A leucine on a helix marks this site on the target, a bacterial CoA-binding domain-containing protein. An 86-residue minibinder lays its strands across it.

Target sequence: MTAPRQKIAIVGASSDRSKFGNKAVRAFVAQGWEVFPINPTLDSIEGVPAYRDLASIPGDHLDRVSFYVPPQVGIRILDQIRDKQVDEVWINPGAESPELLKRAEELGIETIQACSILDVGEDPHSL

Starting binder: MLRYRVLEESENNLIVQILMVEGNLYSGIINFDLSSGITKEQALEKAKRFLRENVGLTEENIIYITARESRKYGRPYITVYVRAKV

That leucine is Leu118. Below, Phe20 and all residues numbered 88 or higher are the target's, and the rest are the binder's. All structures and binding effects here come from computation, not measurement. Each step modifies the reference, the best design so far, and replacements carry forward only when they yield a new reference.

What does lysine in place of Ile29 do? The isoleucine, on strand 3, rests against target Leu118 and Asp119. Computed binding goes down, and no reliable pose emerges. A charge probably sits poorly against the leucine, despite the nearby aspartate.

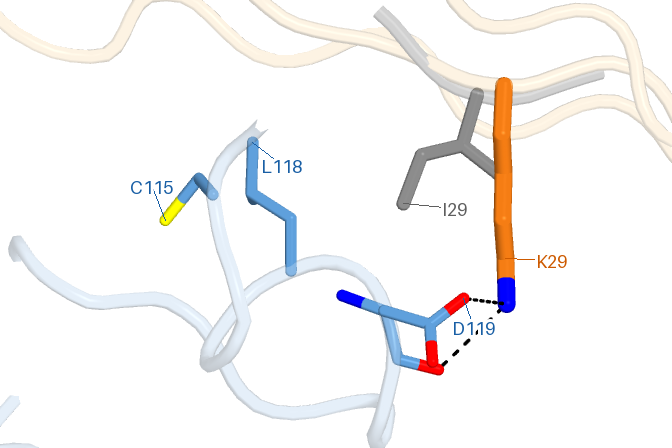
Lysine (orange) in place of Ile29 (gray), with target Cys115, Leu118 and Asp119 (blue). Throughout, dashed lines are the polar contacts of just the one model drawn; a bond that most other predictions lack is treated as absent in the text.

What about alanine in place of Leu19, isoleucine in place of Val21 and leucine in place of Arg83? On strand 2, Leu19 touches Leu118, Pro124 and His125, and Val21 touches Pro93. On strand 5, Arg83 meets Pro93 and Gln113 and pairs with Glu96. Predicted binding is far stronger, making this the reference. Ala19 keeps only Leu118, Ile21 adds Phe20 and Cys115, and Leu83 keeps Pro93. Better nonpolar packing around the proline may contribute, though no replacement is isolated.

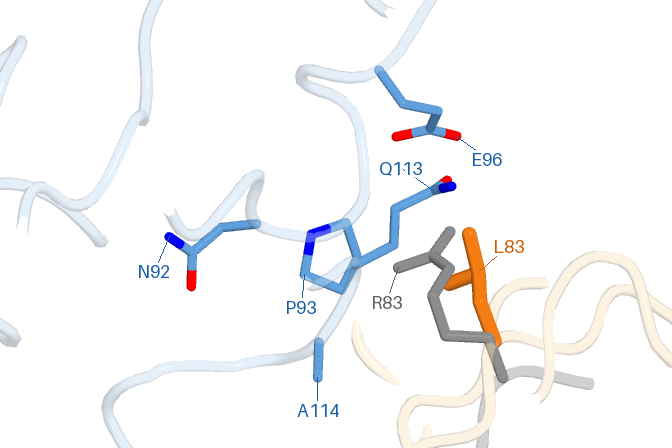
Leucine in place of Arg83, with target Pro93, Glu96 and Gln113.

How does the binder fare with phenylalanine in place of both Gln17 and Tyr81, and proline in place of Ser27? Gln17 and Ser27 hydrogen-bond to the backbones of Leu118 and Cys115, respectively, while Tyr81 lies against Trp90, Ile112 and Ala114. Computed binding goes down sharply, leaving no trustworthy pose. Lost hydrogen bonds or a strand distorted by proline could be responsible.

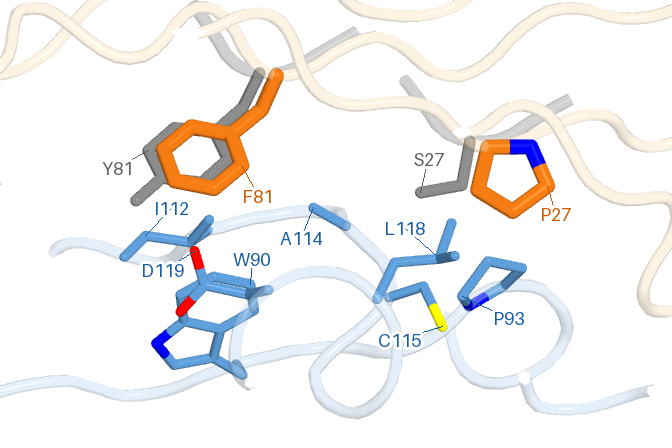
Phenylalanine in place of Tyr81 and proline in place of Ser27, with target Trp90, Ile112 and Cys115.

What follows from alanine in place of Ile29, arginine in place of Tyr81 and methionine in place of Val82? Ile29 and Tyr81 cover the surface from Leu118 to Trp90, while Val82 has no steady contact. Predicted binding is far weaker, and the pose is uncertain. Shrinking one packing residue and charging another plausibly spoils this largely nonpolar patch.

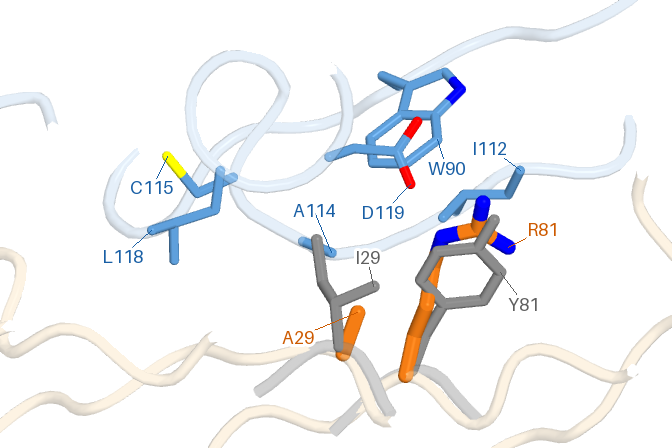
Arginine in place of Tyr81 and alanine in place of Ile29, overlaid on the earlier pose, with target Trp90 and Leu118.

What happens with lysine in place of Leu2, alanine in place of Ser27 and arginine in place of Lys72? Leu2 has no lasting partner, Ser27 bonds to Cys115, and Lys72 pairs with Asp119. Computed binding goes down. Arg72 keeps the salt bridge and adds a backbone bond, but Ala27 only grazes the target, suggesting that the serine hydroxyl matters.

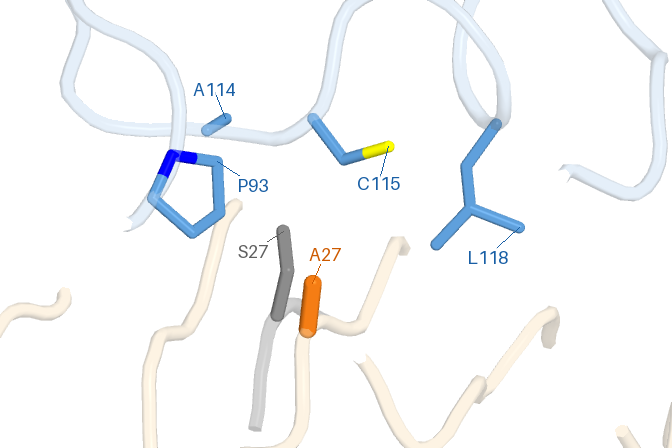
Alanine in place of Ser27, with target Cys115 and Leu118.

Does leucine in place of Tyr4 matter? This strand 1 tyrosine makes no steady contact. Predicted binding is about the same, so the reference stays. Leu4 merely brushes Leu118, probably too lightly to count.

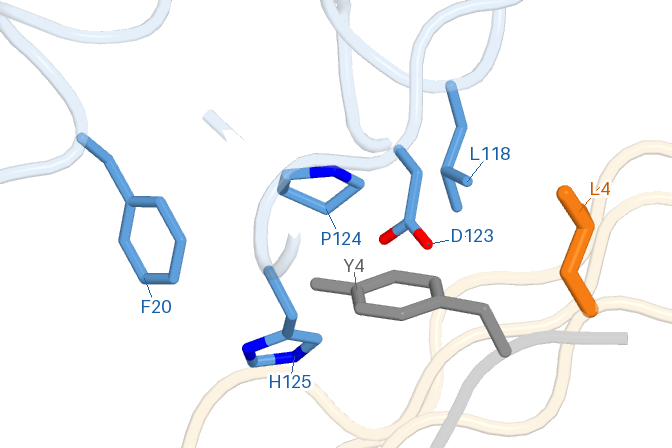
Leucine in place of Tyr4, with target Leu118 and Pro124.

What comes of isoleucine in place of Val82 and arginine in place of Leu83? Of the old pair, only Leu83 holds a contact, with Pro93. Predicted binding is weaker. Arg83 regains its Glu96 salt bridge but leaves the proline, so covering that ring seems worth more than pairing charges.

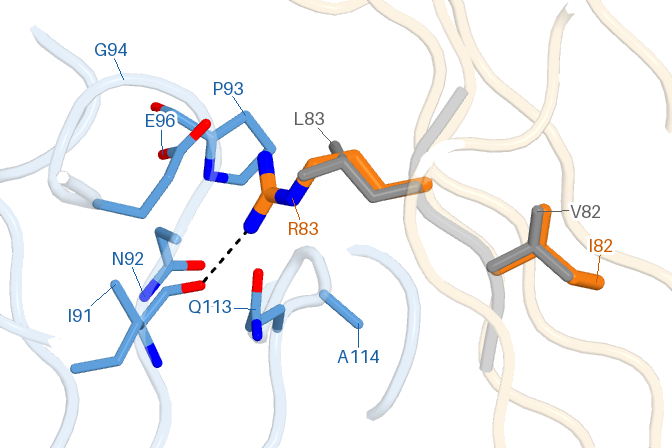
Arginine in place of Leu83 and isoleucine in place of Val82, with target Pro93, Glu96 and Gln113.

And threonine in place of Tyr4, arginine in place of Lys72 and glutamine in place of Leu83? Tyr4 lacks a partner, Lys72 pairs with Asp119, and Leu83 covers Pro93. Computed binding goes down. Arg72 again adds a backbone bond, while Gln83 shifts to Gln113. Uncovering Pro93 is a likely cost, although Arg72 appears in both this step and the alanine-for-serine one and could share the blame.

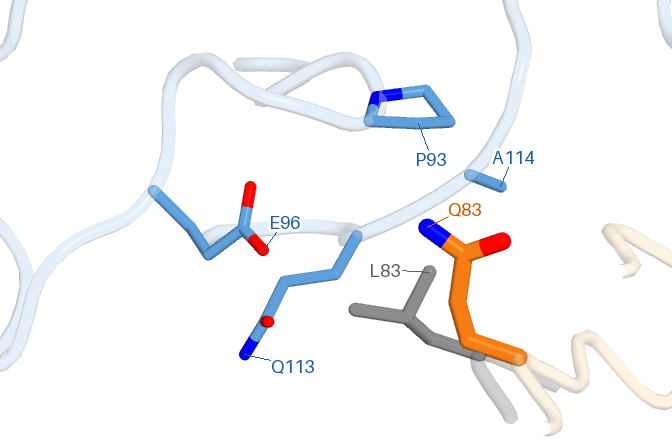
Glutamine in place of Leu83, with target Pro93 and Gln113.

What do glutamine in place of Tyr4, tyrosine in place of Ile21 and asparagine in place of Arg68 do? Tyr4 is unengaged, Ile21 touches Phe20, Pro93 and Cys115, and Arg68, on strand 4, pairs with Glu110 and leans on Ile112. Predicted binding is weaker. Tyr21 keeps the same partners, but short, neutral Asn68 loses the salt bridge, which may explain the decline.

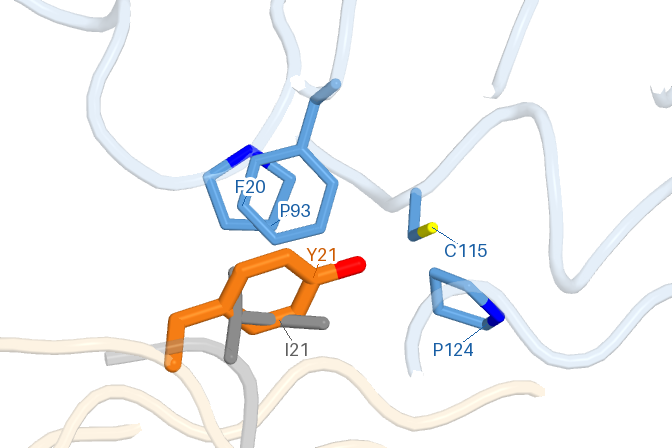
Tyrosine in place of Ile21, with target Phe20, Pro93 and Cys115.

How about leucine in place of Ala19, valine in place of Ile21 and aspartate in place of Ser27? Ala19 touches Leu118, while Ile21 and Ser27 both reach Cys115. Computed binding goes down steeply. Leu19 and Val21 recover their starting contacts, and Asp27 keeps the backbone bond while pressing on Ala114, Cys115 and Leu118. Undoing earlier replacements and partly burying a charge may both hurt.

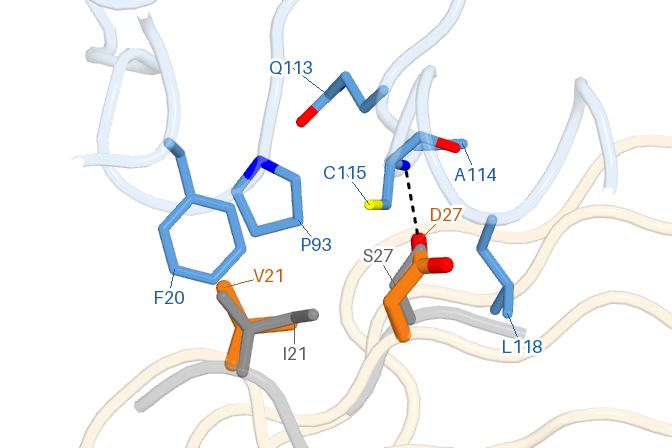
Aspartate in place of Ser27 and valine in place of Ile21, with target Pro93, Cys115 and Leu118.

What is the effect of glutamine in place of Ile63 and phenylalanine in place of Tyr73? Ile63, on strand 4, has no steady contact, and the loop residue Tyr73 skims Gly121. Computed binding goes up, and both replacements join the reference. Gln63 hydrogen-bonds to Glu96, and the less polar Phe73 settles against Val120 and Gly121. Either could account for the gain.

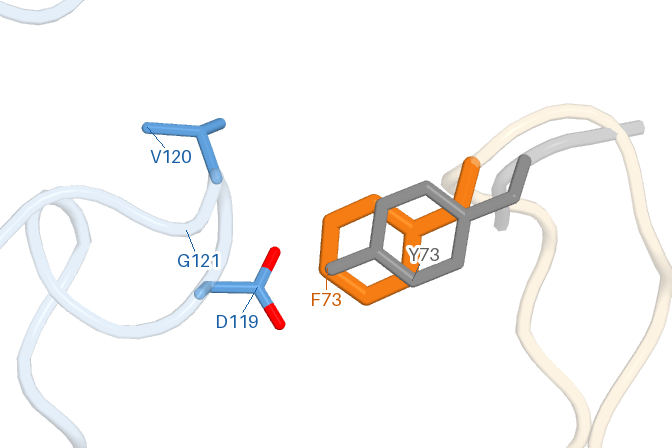
Phenylalanine in place of Tyr73, with target Val120 and Gly121.

What does glutamate in place of Leu83, the leucine covering Pro93, do? Predicted binding is weaker. Glu83 sits near the similarly charged Glu96, and the Gln63 bond disappears, as does the bond from binder Met20 to His125. Repulsion probably compounds the loss of nonpolar contact.

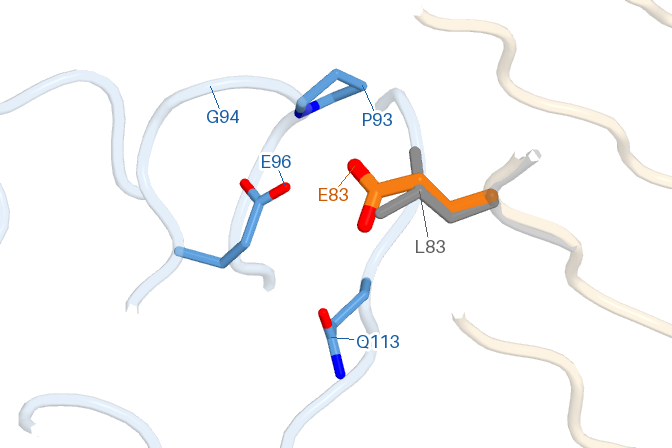
Glutamate in place of Leu83, with target Pro93 and Glu96.

What about tyrosine in place of both Glu22 and Ile29? Glu22 hardly reaches Phe20, while Ile29 touches Ala114, Leu118 and Asp119. Computed binding holds roughly level, and the reference stands. Tyr22 meets Phe20 and Pro93, and Tyr29 keeps Leu118 and Asp119, but binder Tyr64 loses its bond to Gln113. Gains and losses may cancel.

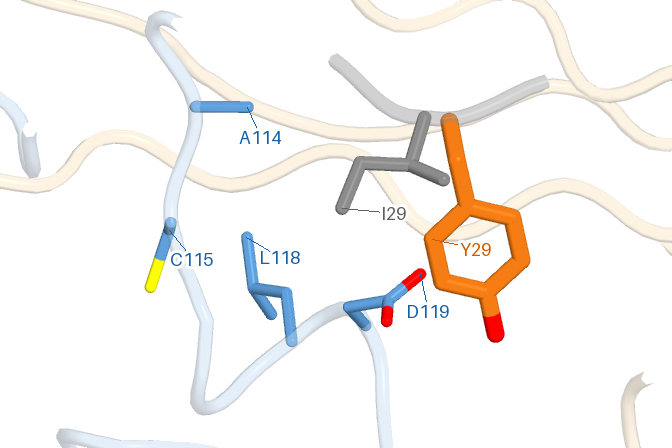
Tyrosine in place of Ile29, with target Leu118 and Asp119.

How do arginine in place of Gln17, glutamate in place of Met20 and lysine in place of Thr66 fare? Gln17 bonds to Leu118, the Met20 backbone bonds to His125, and Thr66 has no regular partner. Predicted binding is stronger, giving a new reference. Arg17 lies along Leu118 and Gly121, and Glu20 keeps the backbone bond. Lys66 pairs with Glu110 and bonds to the Thr111 backbone, while Arg68 regains Glu88. More positive charge facing this acidic patch plausibly helps, though the replacements are not separated.

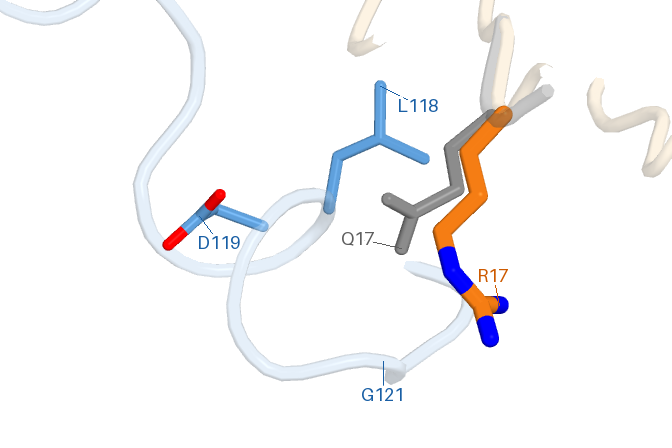
Arginine in place of Gln17, with target Leu118 and Gly121.

Does methionine in place of Leu14 matter? This strand 2 leucine makes no steady contact. Computed binding goes up, and Met14 enters the reference. It has no steady contact either, and although Ser27 now also nestles against Cys115, the contacts do not explain the gain.

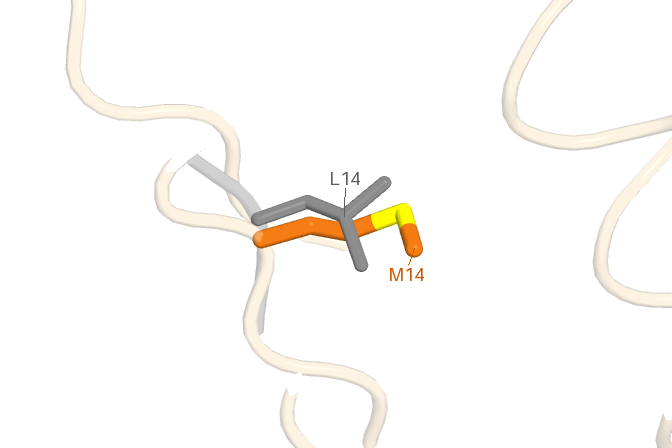
Methionine in place of Leu14, with no target residue close enough to draw.

What follows from valine in place of Ile18 and asparagine in place of Phe73? Ile18 grazes Leu118, and Phe73 now only brushes Asp119 and Val120. Predicted binding is essentially unchanged, so neither is kept. Val18 still grazes Leu118 and Asn73 loses touch, suggesting that both positions are peripheral here.

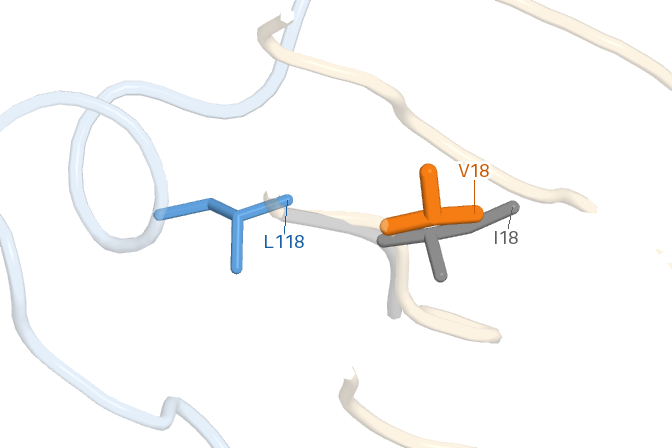
Valine in place of Ile18, with target Leu118.

And leucine in place of Ala19 with aspartate in place of Glu22? Ala19 now touches Leu118 and Pro124, while Glu22 skims Phe20. Computed binding goes down. Leu19 adds Cys115, Asp22 has no steady contact, and binder Arg3 and Glu20 lose their backbone bonds to His125. Both steps restoring leucine do worse, hinting that its bulk fits poorly, though neither isolates it.

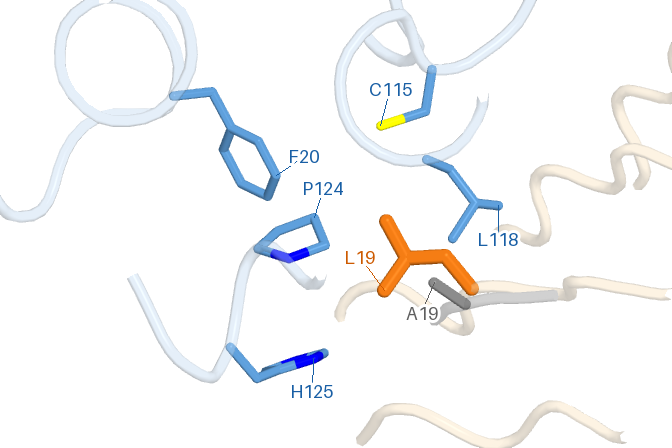
Leucine in place of Ala19, with target Leu118, Pro124 and His125.

What happens with aspartate in place of Arg17 and valine in place of Arg68? Arg17 touches Leu118 and Gly121, and Arg68 pairs with Glu88 and Glu110. Predicted binding is weaker. Asp17 retains only Leu118, and Val68 has no lasting contact. Removing positive charge opposite an acidic surface is the likely cost.

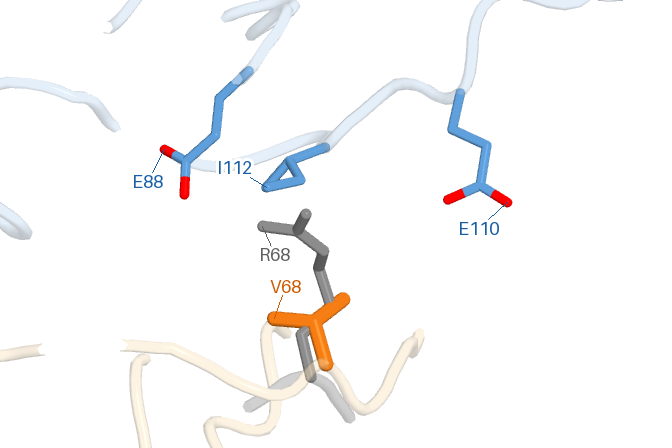
Valine in place of Arg68, with target Glu88, Glu110 and Ile112.

The best design is the reference that gains Met14, with predicted binding far stronger than at the start and a confidently modelled interface. It also carries Arg17, Ala19, Glu20, Ile21, Gln63, Lys66, Phe73 and Leu83.

Final binder: MLRYRVLEESENNMIVRIAEIEGNLYSGIINFDLSSGITKEQALEKAKRFLRENVGLTEENIQYIKARESRKFGRPYITVYVLAKV

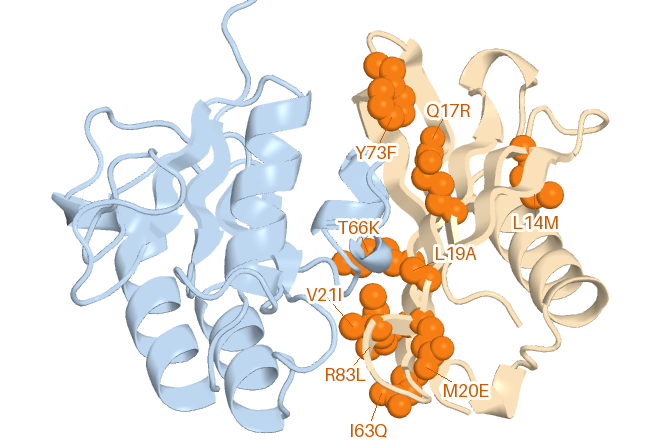
The final complex, with the target pale blue, the binder pale orange and side chains that differ from the start as orange spheres.

Against this target, the predictions favor a nonpolar center. Binder Ile21 and Leu83 cover target Pro93, Ile29 and a small Ala19 meet Leu118, and aromatic Tyr81 rests on Trp90, Ile112 and Ala114. Small, neutral Ser27 bonds to the Cys115 backbone, Tyr64 bonds to the backbones of Thr111 and Gln113, and the binder's backbone at positions 3 and 20 holds His125. Around the edge, the predictions favor positive side chains, with Lys66 and Arg68 facing the Glu88 and Glu110 patch and Lys72 facing Asp119.

They argue most directly against lysine at binder position 29 and glutamate at 83. Less certainly, because those replacements come in groups, they discourage other polar residues at 83, bulk at 19, and giving up Ser27, Arg68 or Tyr81.